# Reading a minibinder interface on a COQ10 START domain

The surface this binder covers combines a leucine- and proline-rich patch, an exposed loop and several arginines. It belongs to a Streptomycetaceae protein annotated as a coenzyme Q-binding protein COQ10 START domain-containing protein. The binder has 83 residues and three helices.

Target sequence: MRPYHYRFRSRWLLPAEPRRVYAVLARPEEYPRWWPQVRAARAAPDGRSGSARIRSVLPYDLRVTIRELPGPSEAPGPDGVGLLRAAVDGDIRGELGWRLSPWGAGTLAEFEQRVEVVTPLLRLLSLPGRPLLRLNHRLMMRAGQRALRALLTRADEGSRGRGEAV

Starting binder: MDLSDEERRELRRQVRAIRREVRLYVPDVDNPDEPPEEPDERYEDFREYVREDLGGNPAARRRLRRELRAFLAASDRILEALS

Predicted structure:
Amino acid sequence: MRPYHYRFRSRWLLPAEPRRVYAVLARPEEYPRWWPQVRAARAAPDGRSGSARIRSVLPYDLRVTIRELPGPSEAPGPDGVGLLRAAVDGDIRGELGWRLSPWGAGTLAEFEQRVEVVTPLLRLLSLPGRPLLRLNHRLMMRAGQRALRALLTRADEGSRGRGEAV
Amino acid sequence: MDLSDEERRELRRQVRAIRREVRLYVPDVDNPDEPPEEPDERYEDFREYVREDLGGNPAARRRLRRELRAFLAASDRILEALS
Repeated sequence: MRPYHYRFRSRWLLPAEPRRVYAVLARPEEYPRWWPQVRAARAAPDGRSGSARIRSVLPYDLRVTIRELPGPSEAPGPDGVGLLRAAVDGDIRGELGWRLSPWGAGTLAEFEQRVEVVTPLLRLLSLPGRPLLRLNHRLMMRAGQRALRALLTRADEGSRGRGEAV
Repeated sequence: MDLSDEERRELRRQVRAIRREVRLYVPDVDNPDEPPEEPDERYEDFREYVREDLGGNPAARRRLRRELRAFLAASDRILEALS
């Protein structure tokens, strides 16, 4: 058993076409504007990496750096399939990614993250606190989906062109 | 593995703080709709999850409660090991 390693998977159902979803998810420096647990995020000058501070169920924020992996992060093409992939480092280390695909008039966003905890505190908690760390992930992803659904719905209803359709 | 006395004290403080938060979460598993006396954003994150994702699932709520209580018991032993 690998007590410090975690594999997380989630599925978000979003009310916008994959290209619009990709445009939001591909800008992690903007996550604090909509994702409640993301307190701060900052892009590096090269536009391929950044740092983030994330609220957790613990009385401590998680601090990470995120770097775009070389290879296929791809905006959705004609088939509507898009990919986002990144390395994460800091309090946790590993990889995460999204696969976006059409689902009705909207998007199925499939998340996968494979990480290990790094800090002495998180490693110390990893056996007795493994359900707590998994809970933290579920809370964050629940809130993220809810917030992104609201953001995408609000953008459709805004003053942009006064259109009534997406 | 070779923690200084200061590092041990810091980890003990951190584990105690986590235990305090988890003690606050346990009663909310059953009562996510009651307003908190002192609101806190991570506390609201937890209540929202219980309300929205576990609201119609008593078995999942019992499992979550059991896991949180098991954490409290196991983390007490961690504090003893750090003393």

All structures and effects here come from computation, with no experimental measurement. Each mutant is built on the running best and compared with it, and all replacements are in the binder.

## Helix 1 and the target loop

Q: What do Arg9Ala and Glu21Met, both in helix 1, do to the starting design?

A: Predicted affinity rises. Glu21 lies against the target's Pro59, while methionine reaches both Pro59 and Leu58, plausibly a better match for these nonpolar side chains. Position 9 makes no lasting contact either way, though its contribution cannot be separated out. Both replacements are carried forward in the new running best.

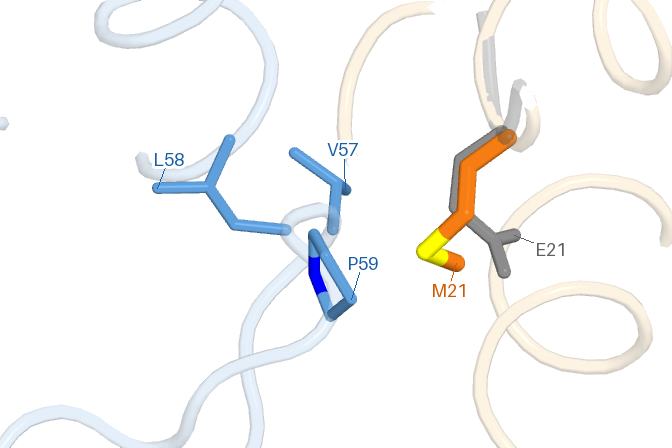
Glu21Met beside target Val57, Leu58 and Pro59, with the old side chain gray, the new one orange and target residues blue. In every panel, a dashed line is a polar contact in that particular model; the text goes by what most predictions agree on, which may be fewer bonds.

## Helix 2 and its flanking helices

Q: How does the binder respond to Phe46Arg with Asp53Ser in helix 2?

A: Predicted affinity falls sharply, and the mutant cannot be placed reliably. Phe46 normally rests on the target's Leu135, and Asp53 forms salt bridges with target Arg142 and Arg146. Adding positive charge and removing negative charge probably suits this arginine-rich surface poorly.

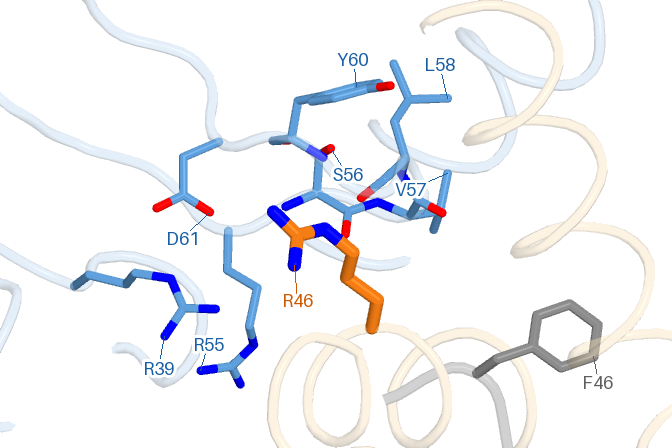
Phe46Arg overlaid on the earlier pose, near target Arg39, Arg55 and Leu58.

Q: What about Glu52Thr in helix 2 with Phe71Leu in helix 3?

A: Predicted affinity holds steady. Thr52 gives up Glu52's contact with target Arg146 and only grazes Arg142. Leu71 keeps the target's Gly129 and Leu132, trading Leu125 for Pro128, so a smaller nonpolar side chain seems adequate here. The running best stays.

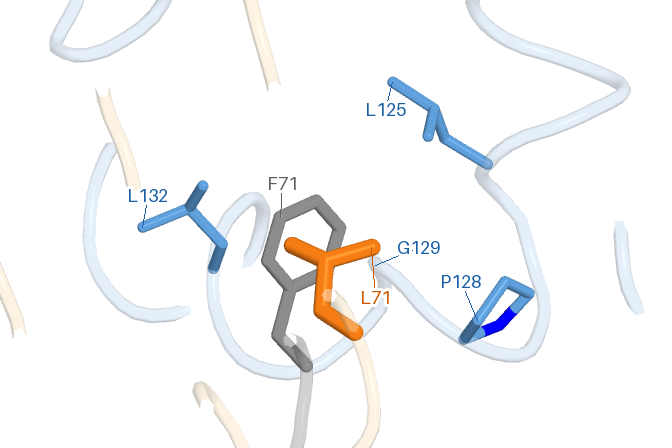
Phe71Leu among target Leu125, Pro128, Gly129 and Leu132.

Q: What follows from Tyr25Arg in helix 1 and Tyr49Arg in helix 2?

A: There is a large fall in predicted affinity, with no dependable pose. Tyr25 had hydrogen-bonded to the backbone of target Val57. Tyr49 had lain across target Leu135, Arg138, Leu139 and Arg142, hydrogen-bonding to Arg138. An arginine there may be repelled, although either replacement could be responsible.

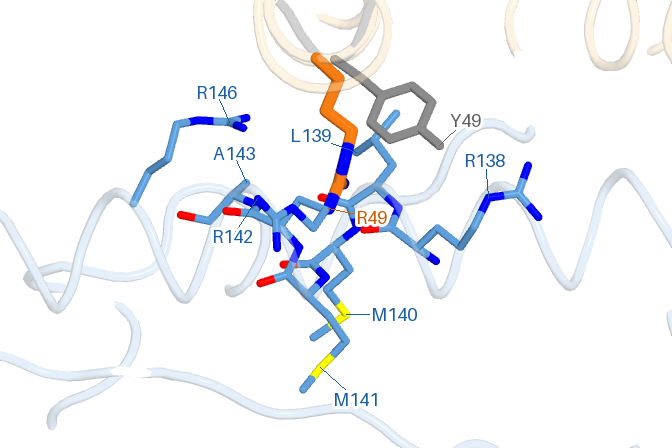
Tyr49Arg overlaid on the earlier pose, near target Arg138, Leu139 and Arg142.

Q: And Gln14Met in helix 1 with Tyr49Glu?

A: Predicted affinity drops steeply. Met14 keeps glutamine's contacts with target Tyr60 and Leu121. Glu49 gains salt bridges to target Arg138 and Arg142, but no longer packs against Arg142. Complementary charge apparently cannot stand in for the broad tyrosine ring.

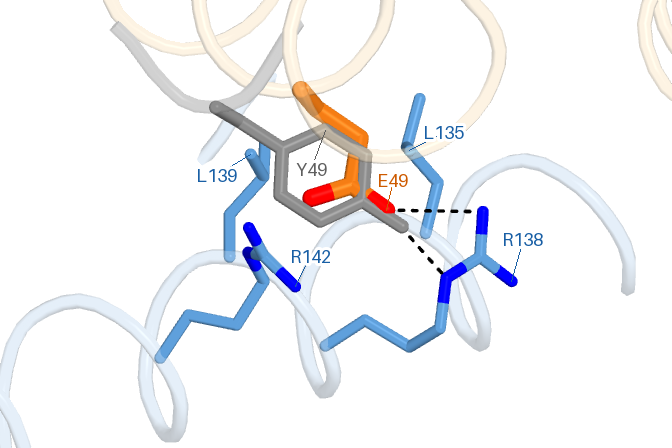
Tyr49Glu facing target Leu135, Arg138, Leu139 and Arg142.

Q: How does Ala17Tyr in helix 1 fare alongside Arg42Phe in helix 2?

A: The mutant's predicted affinity is far lower. Although close to the target's positive Arg39, Arg42 hydrogen-bonds to the backbone of target Ser56 and Leu58 and pairs with Asp61. Phenylalanine can do neither, and settles against target Ser56, Val57, Asn136 and Leu139. Tyr17 gains contact with target Pro59 while Met21 loses it. The missing polar bonds are a likely cause.

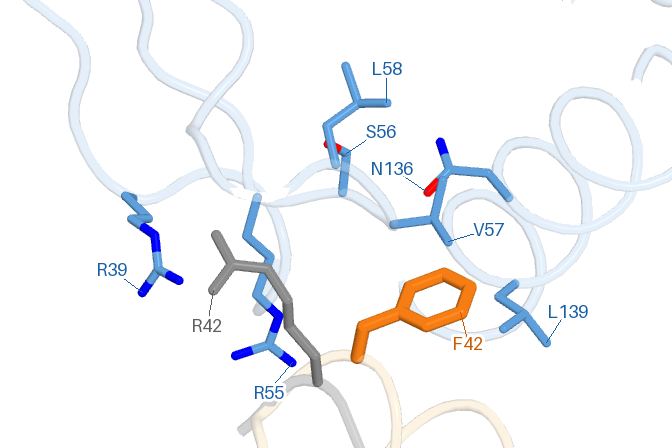
Arg42Phe near target Ser56, Val57, Leu58, Asn136 and Leu139.

Q: What happens with Tyr25Met and Phe71Gln?

A: Predicted affinity falls. Met25 still touches target Val57 but has no hydroxyl to bond with its backbone. Gln71 retains target Leu132 and loses Leu125 and Gly129. Since leucine was tolerated at 71, glutamine's polarity may matter, as may the lost hydrogen bond.

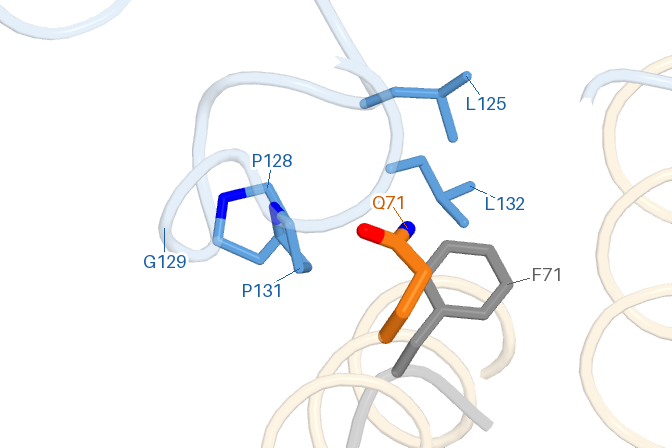
Phe71Gln beside target Leu125, Gly129 and Leu132.

Q: What comes of Glu41Phe in helix 2 with Leu68Ala in helix 3?

A: Predicted affinity falls a long way, and no reliable complex emerges. Glu41 had salt bridges to target Arg39 and Arg55, while Leu68 only brushed target Leu132 and Leu135. The ring may fit poorly, or Leu68 may support the binder's fold; this mutant cannot tell us which.

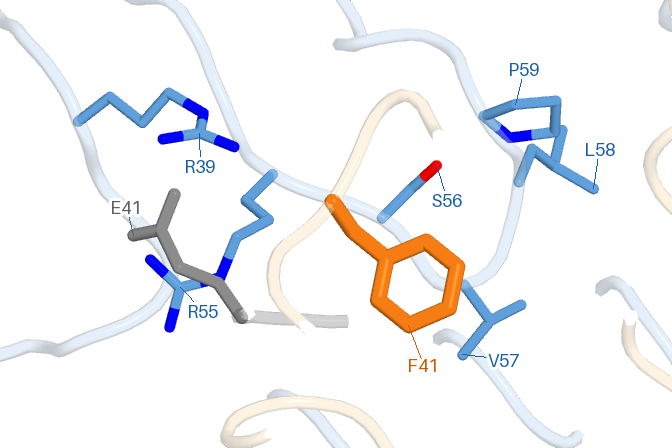
Glu41Phe overlaid on the earlier pose, near target Arg39 and Arg55.

## Helix 2 and the loop before it

Q: What is the effect of Glu38Ile in the loop and Tyr43Arg in helix 2?

A: Predicted affinity rises, and both replacements join the running best. Neither position touches the target consistently, before or after, and Met21 even loses its contact with target Leu58. The contacts do not explain this gain.

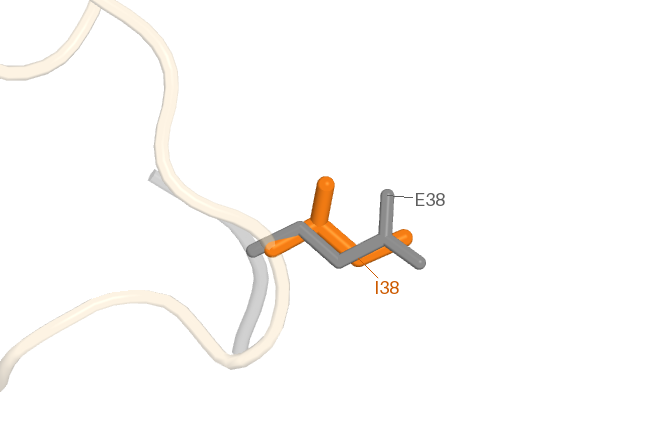
Glu38Ile, with no target residue near enough to be drawn.

## Helix 2 and the target's arginines

Q: Where do Tyr49Asn and, in helix 3, Glu67Ile lead?

A: They lead to much lower predicted affinity. The binder shifts, and Asn49 touches target Arg55 instead of the helix that tyrosine covered. Ile67 only skims target Pro131, where Glu67 rested, and binder Ile18, Val22 and Tyr25 lose contacts too. Asparagine may be too small to hold the original arrangement.

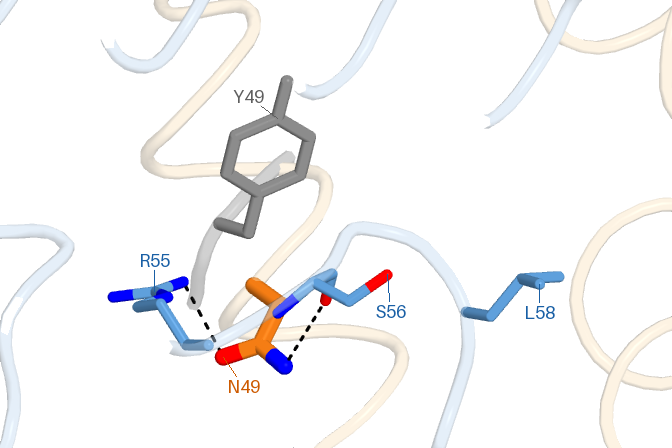
Tyr49Asn near target Arg55, Ser56 and Leu58, with the old binder overlaid on the new pose.

Q: What do Glu41Met and, in helix 3, Ala74Pro do?

A: Predicted affinity is essentially unchanged, so the running best stands. Met41 still lies along target Arg55, without the salt bridges to it and Arg39. Pro74 makes fuller contact with target Pro128 than alanine did. Either those bridges are dispensable or the added packing offsets their loss.

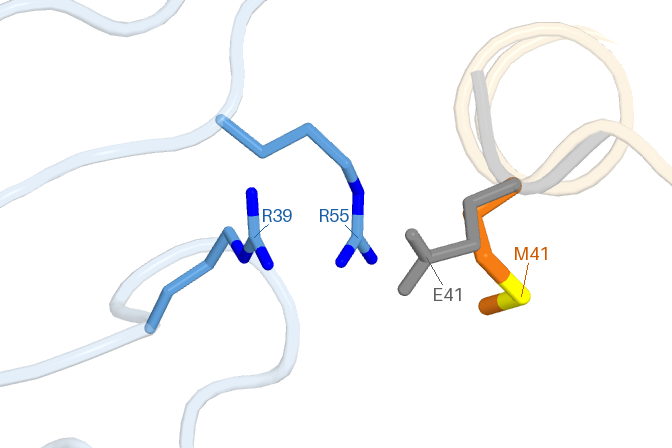
Glu41Met beside target Arg39 and Arg55.

Q: How about Glu41Leu with Tyr49Ala?

A: Predicted affinity goes down. Leu41 keeps contact with target Arg55, much as methionine did. Ala49 reaches only target Leu139, abandoning Leu135, Arg138 and Arg142. That makes the missing ring the likelier cause, though the fall is milder than in the earlier mutants at 49.

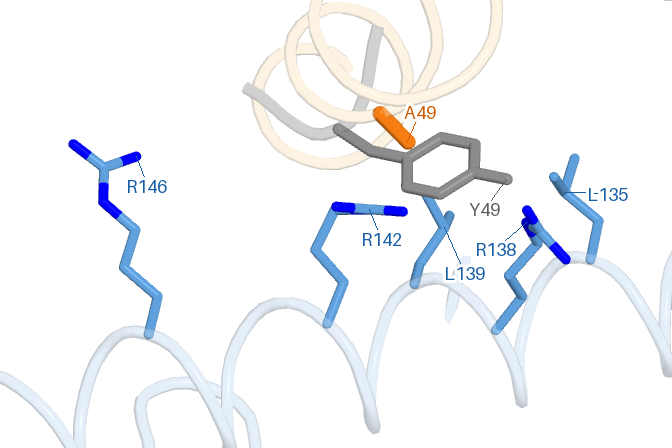
Tyr49Ala facing target Leu135, Arg138, Leu139 and Arg142.

Q: What results from pairing Tyr49Glu with Asp53Tyr?

A: A large fall in predicted affinity results. Tyr53 takes over contacts with target Leu135, Arg138 and Leu139, while Glu49 touches only Leu139. Tyr49's hydrogen bond and Asp53's salt bridges are gone, so a ring one turn along the helix appears to be no substitute.

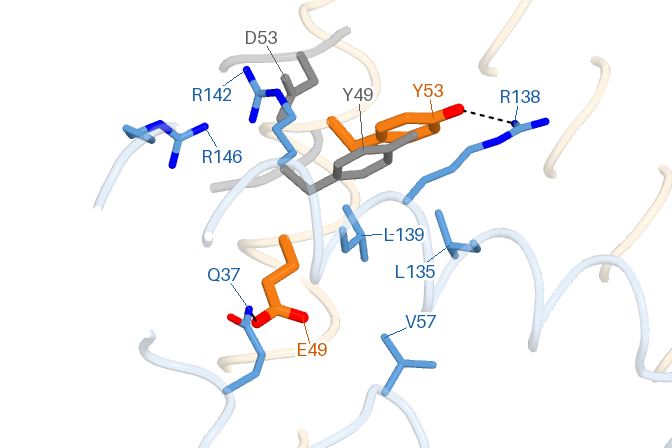
Tyr49Glu and Asp53Tyr near target Leu135, Arg138, Leu139, Arg142 and Arg146.

Q: What happens when Asp45Ala accompanies Asp53Asn in helix 2?

A: Predicted affinity plunges, and the binder's position becomes uncertain. Asp45 had hydrogen-bonded to target Gln37, paired with Arg55 and touched Leu139. Asparagine preserves Asp53's size but removes the charge facing target Arg142 and Arg146. At least one of these aspartates probably matters greatly.

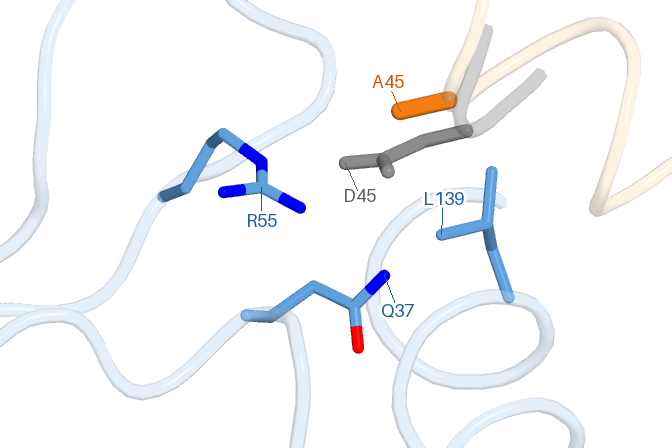
Asp45Ala overlaid on the earlier pose, near target Gln37, Arg55 and Leu139.

## The edges of the interface

Q: How do Glu52Gln and, at the end of helix 3, Leu82Lys fare?

A: Predicted affinity is far lower. The binder moves, and neither new residue keeps a stable contact. Glu52 had rested on target Arg146, and Leu82 had grazed target Leu124. Threonine was tolerated at 52, so lysine's charge near the leucine patch is a suspect, but such modest contacts do not fully explain the loss.

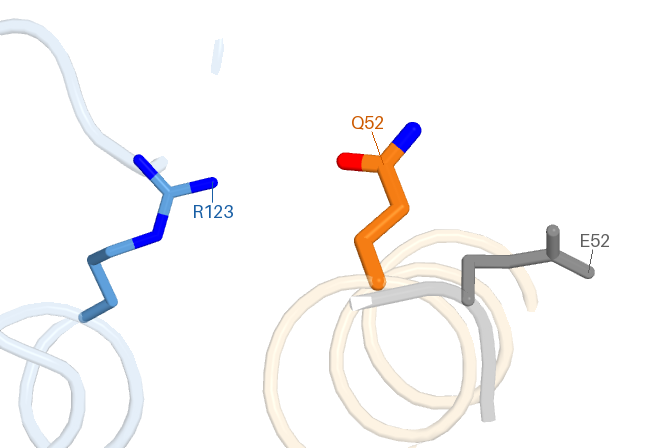
Glu52Gln near target Arg123, with the old binder overlaid on the new pose.

Q: What do Gln14Ile and Leu82Val bring?

A: Predicted affinity stays level, and neither replacement is kept. Ile14 contacts target Leu121 as glutamine did, while Val82 loses the faint touch on target Leu124. Binder Leu11 slides from target Pro120 and Leu121 to Leu125, suggesting some freedom at this edge.

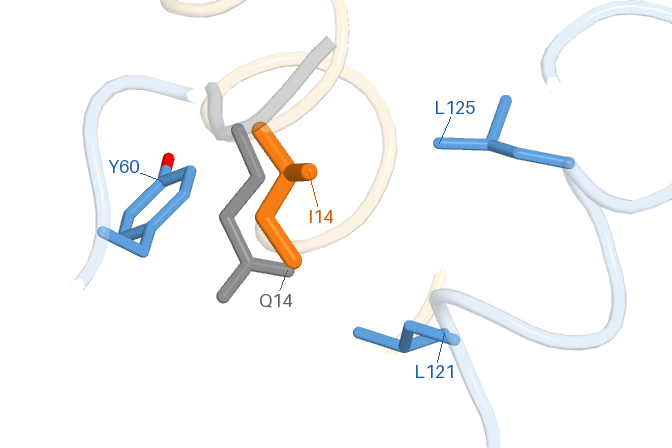
Gln14Ile near target Tyr60, Leu121 and Leu125.

Q: What follows Glu48Arg with Tyr49Phe in helix 2?

A: Predicted affinity falls steeply, and the binder adopts a different pose. Glu48's salt bridge to target Arg146 disappears, and Arg48 merely grazes the target's Met1. Phe49, lacking the hydroxyl that bonded to target Arg138, moves to target Pro120, Arg123, Leu124 and Leu127. Charge reversal, hydroxyl loss or both may be responsible.

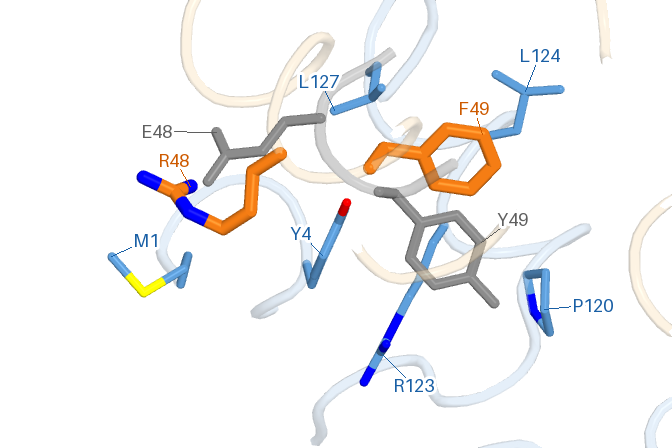
Tyr49Phe and Glu48Arg near target Met1, Pro120, Arg123, Leu124 and Leu127, with the old binder overlaid on the new pose.

## The whole interface

The best design overall carries Arg9Ala, Glu21Met, Glu38Ile and Tyr43Arg. Its predicted affinity is far above that of the starting design, and its interface is modelled with confidence.

Final binder: MDLSDEERAELRRQVRAIRRMVRLYVPDVDNPDEPPEIPDERREDFREYVREDLGGNPAARRRLRRELRAFLAASDRILEALS

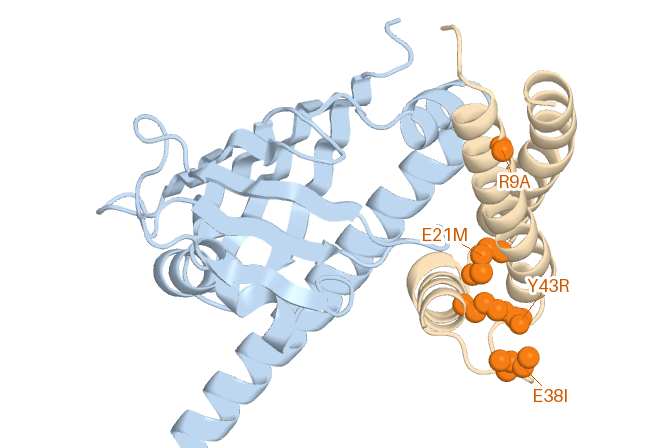
The final complex, with the target pale blue, the binder pale orange and side chains that differ from the start as orange spheres.

Because replacements came in pairs, preferences at single positions are inferences. Along the target's arginine-bearing helix, the predictions favor binder Tyr49, with both ring and hydroxyl; every mutant that replaces it loses predicted affinity. They also favor acidic side chains at binder positions 45, 48 and 53, facing target Arg55, Arg142 and Arg146.

At the target loop, they favor the backbone hydrogen bonds of binder Tyr25 and Arg42, with methionine at 21 against target Pro59. The leucine-rich surface is best met by nonpolar binder residues such as Ile18, Phe46, and phenylalanine or leucine at 71. Positions 14, 41 and 52 accept some substitutes.

The predictions argue against neutralizing the aspartates, adding positive charge opposite the target's arginines, placing polar groups on the leucine patch, or exchanging a backbone hydrogen bond for packing alone.